# Designing a nanobody against Pyrococcus abyssi PYRAB13000

The site on PYRAB13000, a putative transcriptional regulatory protein from Pyrococcus abyssi, posed a problem of mixed chemistry. Its helices placed hydrophobic side chains beside glutamates, so a binder had to cover nonpolar surface while leaving nearby charges paired or exposed to water.

Target sequence: MKTFLTEQQIKVLVLRAKGLKQSEIARILKTTRANVSILEKRALEKIEKARNTLLLWEQINSKVSVSVKAGEDIFTIPDRLFKEADKAGVKVPYSTAEIIAFLVEHAPIEDRLAKRDFVIFLDSKNRLRISECLINFVEEGIGND

Starting nanobody (VHH) sequence: QVQLVESGGGVVQPGRSLRLSCAASGFTIEYSLMGWYRQAPGKQRELVASIIPFVSRTNYADSVKGRFTISRDNSKNTMYLQMNSLKPEDTAVYYCAKIRIDFGEREYYWGQGTQVTVSS

Predicted structure:
Amino acid sequence: MKTFLTEQQIKVLVLRAKGLKQSEIARILKTTRANVSILEKRALEKIEKARNTLLLWEQINSKVSVSVKAGEDIFTIPDRLFKEADKAGVKVPYSTAEIIAFLVEHAPIEDRLAKRDFVIFLDSKNRLRISECLINFVEEGIGND
Amino acid sequence: QVQLVESGGGVVQPGRSLRLSCAASGFTIEYSLMGWYRQAPGKQRELVASIIPFVSRTNYADSVKGRFTISRDNSKNTMYLQMNSLKPEDTAVYYCAKIRIDFGEREYYWGQGTQVTVSS
């Protein structure tokens, strides 16, 4: 099975998960602690990029999404999400209250206002997700959508 | 760390009133989805009332509409349930809850509960 992690990165992550310190891993792998630190850092960066890639894929395939601009009041978002879901024939499994609670916990919010641009969407399992990856540039490049 | 402490339960006659309190610590109650739940013997825990972040918008179970009022005092970080015109059917353990939506999953933080018994 192929992944983006190298064999050495996998070894470092496995040993870290078992509780070994970087210095102990360096002795086992016959390398320096500095090299173990670099391997671990790069492995974790690959994991984060892979997570972001999967989120983006869910966003691209989502039938229900709402783009939110910085400064917008988050209390306008649930009705917009419900309207998009109605268009797509999708039942939103959350109340207005639950959508607001989710936004407060996960979106870039200050008080009741969006702090930055983001997208809220339903993934393939109808779960709420937040993405700060804006894909509108593709739609704008195509034209009238 | 999230802590919820309920108080105000007791034994009362039908038609009387009780006021439940939920003192919250480890988070700001104003910015949280909060609710009161109840569980009668042999039954599932059910939502009684909820209040959303920032505003005083509330939701009630049909069985308590017009009789119960949820509110909060943000300066005391405390939520309340005013229970009027109590009926024997309201007998249950009442729980304060913080409801968190994490990755589309509902997570509940519960208090320990307070017993309300309505009997003649």
């Amino acid at each position: 099975m192929k992944t983006f992690l190298t064999e050495q990165q996998i070894k470092v992550l496995v040993l870290r998960a078992k509780g070994l310190k970087q210095s102990e891993i360096a002795r086992i792998l016959k390398t320096t602690r500095a090299n173990v630190s670099i391997l671990e850092k790069r492995a974790l960066e690959k994991i984060e990029k892979a997570r972001n890639t999967l989120l983006l894929w869910e966003q691209i395939n989502s039938k229900v999404s709402v783009s939110v601009k910085a400064g917008e009041d988050i209390f306008t978002i649930p009705d917009r999400l419900f309207k998009e879901a109605d268009k797509a024939g999708v039942k939103v499994p959350y109340s207005t209250a639950e959508i607001i609670a989710f936004l407060v916990e996960h979106a870039p919010i200050e008080d009741r206002l969006a702090k930055r641009d983001f997208v809220i969407f339903l993934d393939s399992k109808n779960r709420l997700r937040i993405s700060e990856c804006l894909i509108n540039f593709v739609e704008e490049g195509i034209g009238n959508d | 760390q999230v802590q919820l402490v309920e108080s105000g339960g007791g034994v009362v006659q039908p038609g009387r009133s009780l006021r439940l309190s939920c003192a919250a610590s480890g988070f700001t109650i104003e910015y949280s989805l909060m609710g009161w739940y109840r569980q009668a013997p042999g039954k599932q825990r059910e939502l009684v009332a909820s209040i959303i972040p920032f505003v005083s918008r509330t939701n009630y179970a049909d069985s308590v509409k017009g009789r119960f009022t949820i509110s909060r005092d943000n300066s005391k970080n405390t939520m309340y349930l005013q229970m009027n015109s109590l009926k024997p059917e309201d007998t249950a353990v009442y729980y304060c809850a913080k409801i968190r939506i994490d990755f589309g999953e509902r997570e509940y933080y519960w208090g320990q509960g307070t017993q309300v018994t309505v009997s003649s």

All structures and binding effects here were computed, and experiments might show something different. Numbering is sequential along each chain and follows no antibody scheme. Each variant was compared with the baseline, the best design up to that point.

1. F54Q replaced the binder's CDR2 Phe54, which lay against target Phe75, Val104, Asp111 and Arg112. The predicted effect was a decrease in binding. The variant could not be placed reliably, so its contacts were unknown. A polar amide may have been a poor cover for this partly hydrophobic patch.

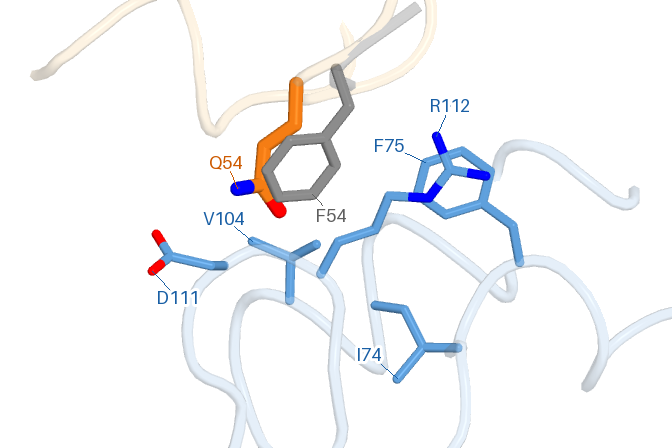
F54Q with target Ile74, Phe75, Val104, Asp111 and Arg112, showing the old side chain in gray, the new in orange and target residues in blue. Each close-up shows one of several predicted models, with close polar atoms joined by dashes; the description keeps to bonds found in a majority of the models.

2. L33Y enlarged a CDR1 leucine that rested on target Ala97, Glu98 and Ala101. Versus the baseline, this variant was predicted to bind about equally well, and Leu33 stayed. Tyrosine met the same three residues, while binder Phe103 lost contact with target Arg129. The ring apparently added nothing useful.

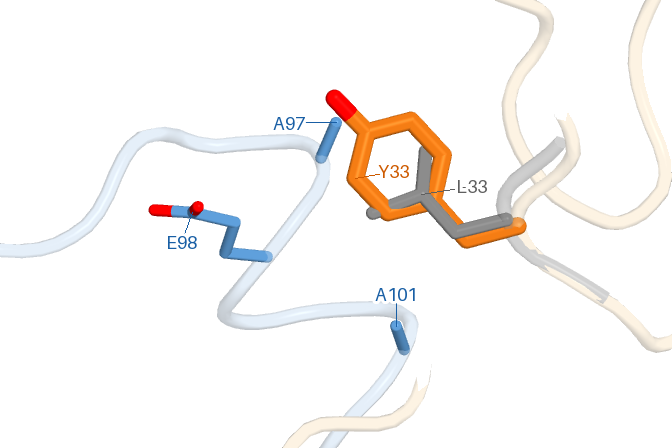
L33Y with target Ala97, Glu98 and Ala101.

3. L33E, P53L and R57H came together. Binder Leu33 covered target Ala97, Glu98 and Ala101; in CDR2, Pro53 met target Ile100, and Arg57 grazed Phe75 and Thr96. Once these changes were introduced, the modelled interaction weakened greatly, and no dependable pose emerged. Repulsion from target Glu98 or loss of proline's rigidity could have contributed, but the effects were not separable.

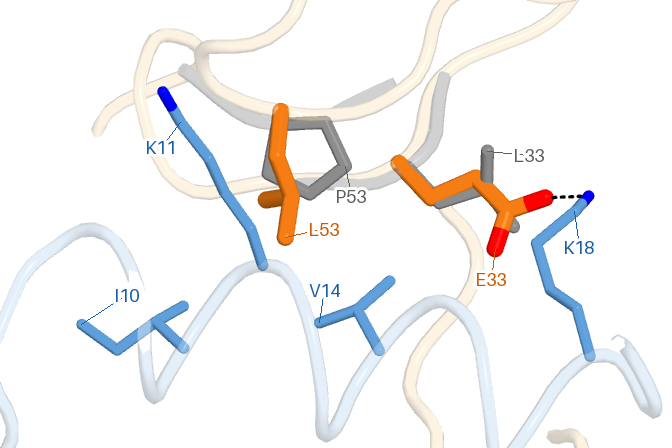
L33E and P53L, with the old binder laid onto the new pose, beside target Ile10, Lys11, Val14 and Lys18.

4. V55M, R100N and F103Y spanned CDR2 and CDR3. Binder Val55 touched target Phe75, Arg100 formed a salt bridge with target Glu105, and Phe103 leaned on target Arg127 and Arg129. In our computational screen, the set left binding about the same and was not kept. Met55 still met Phe75, Asn100 scarcely reached Glu105, and Tyr103 contacted target Phe102, His106 and Arg129. Binder Leu33 lost target Ala97 and Glu98. Gains and losses may have cancelled.

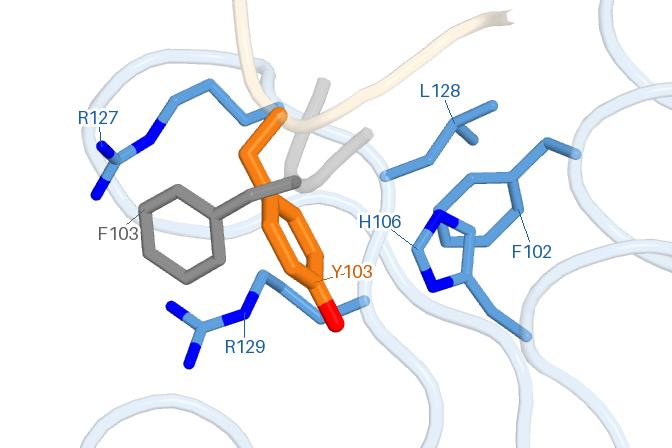
F103Y with target Phe102, His106, Arg127, Leu128 and Arg129.

5. K98Y replaced a CDR3 lysine that formed a salt bridge with target Glu105. The predicted change in binding was negligible, and Lys98 stayed. Tyrosine only brushed Glu105, and binder Leu33 lost target Ala97 and Glu98. This salt bridge seemed dispensable, perhaps because binder Arg100 paired with the same glutamate.

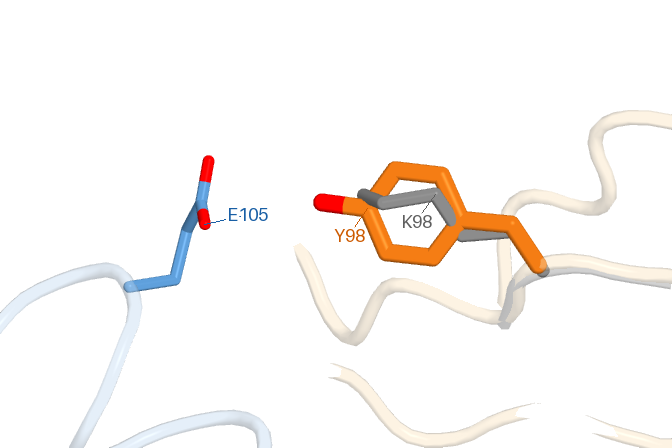
K98Y with target Glu105.

6. F54L put an aliphatic side chain where binder Phe54 met target Phe75, Val104, Asp111 and Arg112. Versus the baseline, it was predicted to be the stronger binder, and it became the new baseline. Leucine kept those partners, while binder Tyr31 gained contact with target Val104, and binder Pro53 with target Ala101. A smaller hydrophobic group may have let the neighbouring loops settle closer.

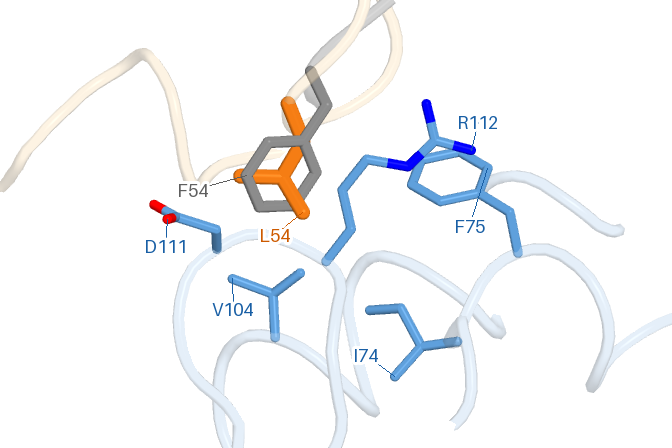
F54L with target Ile74, Phe75, Val104, Asp111 and Arg112.

7. R100N, on its own, replaced the CDR3 arginine that lay along target Glu105 and paired with its charge. With this change, the modelled interaction probably weakened, so Arg100 stayed. Asparagine made only glancing contact with Glu105, suggesting that it was too short to preserve the packing.

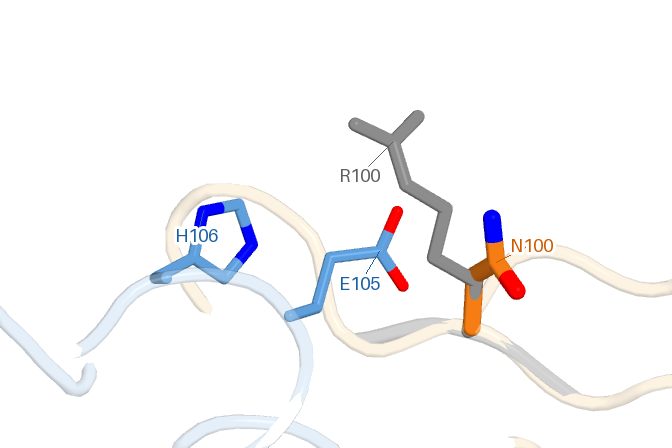
R100N with target Glu105 and His106.

8. Y31W, L54I and R106N altered all three CDRs. Binder Tyr31 touched target Val104, and Leu54 occupied the patch around target Phe75. Binder Arg106 formed a hydrogen bond to the target's Pro93 backbone and a salt bridge with Glu98. The combination was predicted to weaken binding severely, and it yielded no reliable pose. Losing arginine's polar bonds or crowding the interface with tryptophan were plausible causes, though neither was isolated.

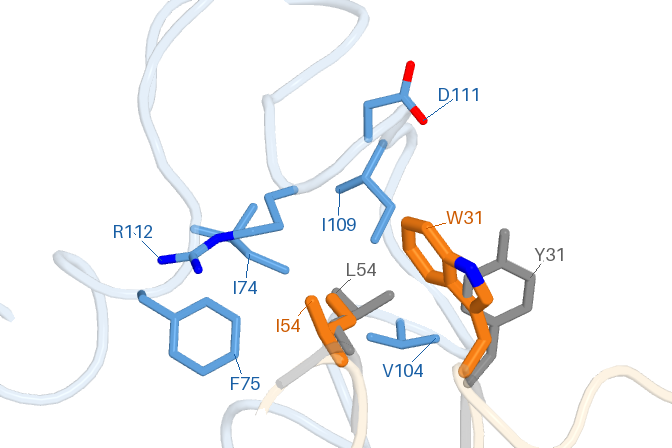
L54I and Y31W with target Ile74, Phe75, Val104, Ile109, Asp111 and Arg112.

9. V55G removed the CDR2 side chain that rested on target Phe75. The computed effect was an increase in binding, and the change joined F54L in the baseline. Glycine hardly contacted Phe75, but binder Tyr31 gained a hydrogen bond to target Asp111. Removing valine, whose branching next to the backbone restricts its conformation, may have allowed a better loop fit.

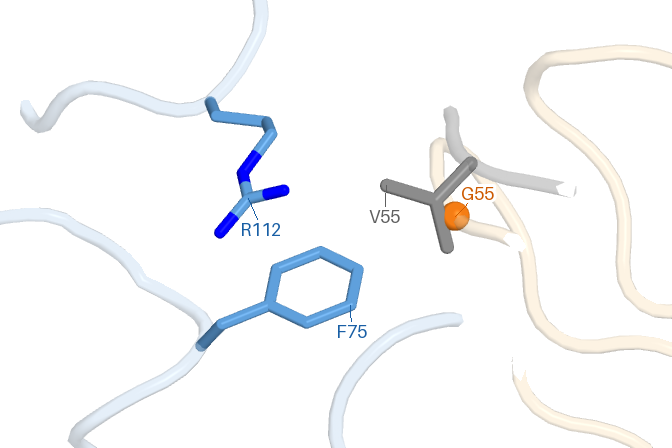
V55G with target Phe75 and Arg112.

10. L33F placed a ring where binder Leu33 covered target Ala97, Glu98 and Ala101. Against the baseline, it was predicted to be the weaker binder. Phenylalanine kept those partners, and binder Tyr31 shifted its packing from target Val104 to Asp111. Binder Lys98 and Asp102 gained contacts with target Glu105 and His106, respectively. These contacts did not explain the loss, particularly as tyrosine had been tolerated in the starting design.

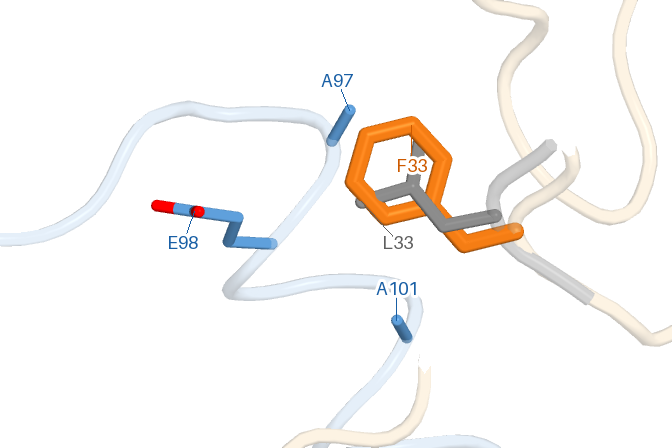
L33F with target Ala97, Glu98 and Ala101.

11. G55S added a small polar side chain where binder Gly55 skimmed target Phe75. With serine in place, the modelled interaction stayed about as strong, and Gly55 was retained. Binder Ser55 and Arg57 both settled against Phe75, while Leu54 left it. Binder Tyr31 also lost its bond to target Asp111, and Pro53 its contact with target Ala101. The loop seemed to have traded contacts of similar worth.

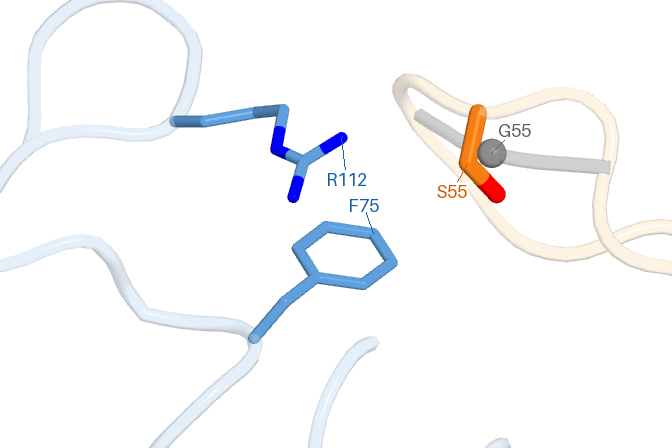
G55S with target Phe75 and Arg112.

12. R57Y exchanged the CDR2 arginine that now lay against target Thr96. Our screen predicted essentially unchanged binding, and the variant was set aside. Tyrosine found no lasting partner on the target, which suggested that the Thr96 contact contributed little.

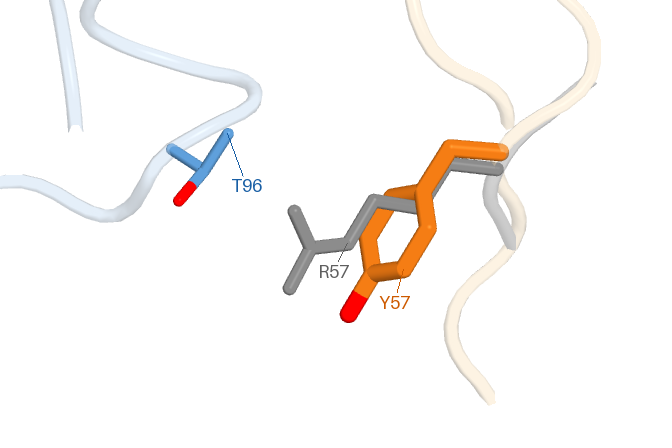
R57Y with target Thr96.

13. L54I moved the branch point of the CDR2 side chain that met target Phe75, Val104, Asp111 and Arg112. The predicted result was a slight decrease in binding, so Leu54 stayed. Isoleucine kept all those partners except Asp111, which also lost its hydrogen bond with binder Tyr31. As the two isomers are similarly hydrophobic, shape was the likely cause.

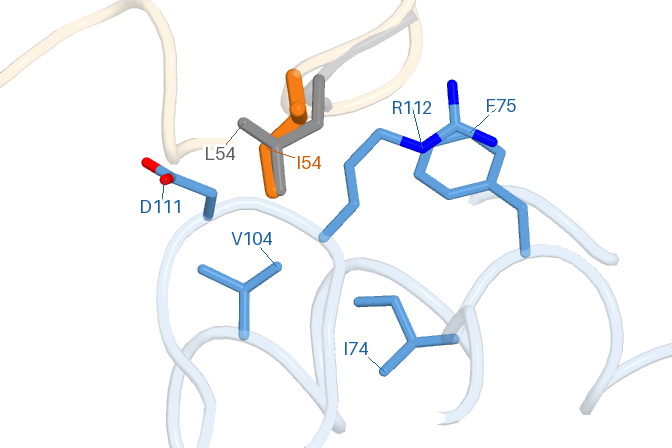
L54I with target Ile74, Phe75, Val104, Asp111 and Arg112.

14. S56D, R57T and F103Y were combined. In CDR2, Ser56 had no steady partner and Arg57 touched target Thr96; in CDR3, Phe103 now rested on target His106. Versus the baseline, the variant was predicted to bind more strongly, and all three changes were carried forward. Asp56 and Thr57 made no persistent target contacts, while Tyr103 met both target Phe102 and His106. Broader aromatic packing may have helped, but indirect effects of CDR2 charge or shape could not be excluded.

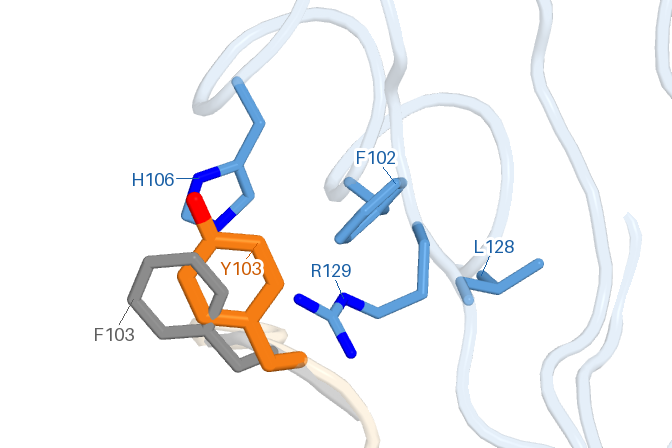
F103Y with target Phe102, His106, Leu128 and Arg129.

15. R100Q put a neutral amide in place of the CDR3 arginine paired with target Glu105. Once it was introduced, the modelled interaction persisted at about the same strength, and Arg100 was retained. Glutamine still lay against Glu105, which gained a salt bridge with binder Lys98 and a hydrogen bond with the backbone of binder Ile101. Binder Leu54 regained target Val104, while Tyr103 lost target Phe102 and His106. Glutamine's longer reach than asparagine, together with the replacement salt bridge, may have compensated for the missing charge.

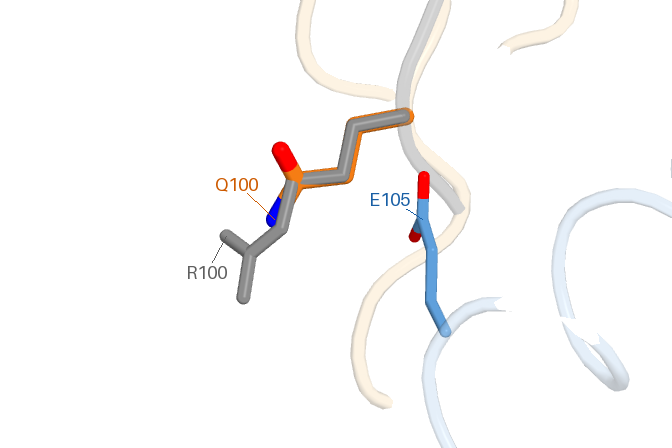
R100Q with target Glu105.

The best design was variant 14, carrying F54L, V55G, S56D, R57T and F103Y. It was predicted to bind far better than the starting nanobody, with moderate confidence in the modelled interface.

Final sequence: QVQLVESGGGVVQPGRSLRLSCAASGFTIEYSLMGWYRQAPGKQRELVASIIPLGDTTNYADSVKGRFTISRDNSKNTMYLQMNSLKPEDTAVYYCAKIRIDYGEREYYWGQGTQVTVSS

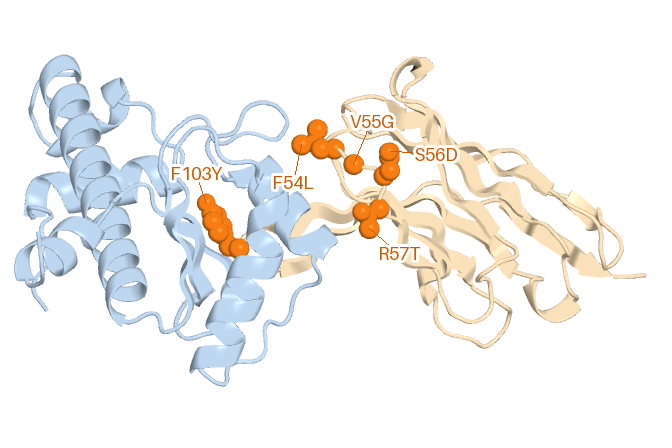
The final complex, with the target in pale blue, the binder in pale orange and side chains that differ from the start as orange spheres.

The predictions favored a compact hydrophobic centre, with binder Leu33, Ile52, Pro53 and Leu54 covering target Phe75, Ala97, Ile100 and Ala101. Leucine was the best residue tried at position 54, and nothing improved on it at 33. Position 55 favored a small residue, glycine or serine, while 56 and 57 needed no direct contact.

Around that centre, the favored design paired binder Tyr31 with target Asp111, binder Asp102 with target His106, and binder Arg106 with target Glu98 and the Pro93 backbone. Binder Ile101 and Tyr103 supplied hydrophobic and aromatic packing around target Phe102. Position 100 suited a long polar side chain, arginine or glutamine, that could reach target Glu105. The predictions argued against glutamine at 54, phenylalanine at 33, probably asparagine at 100 and, mildly, isoleucine at 54. They most strongly disfavored the combinations L33E/P53L/R57H and Y31W/L54I/R106N, each of which altered several interface positions at once.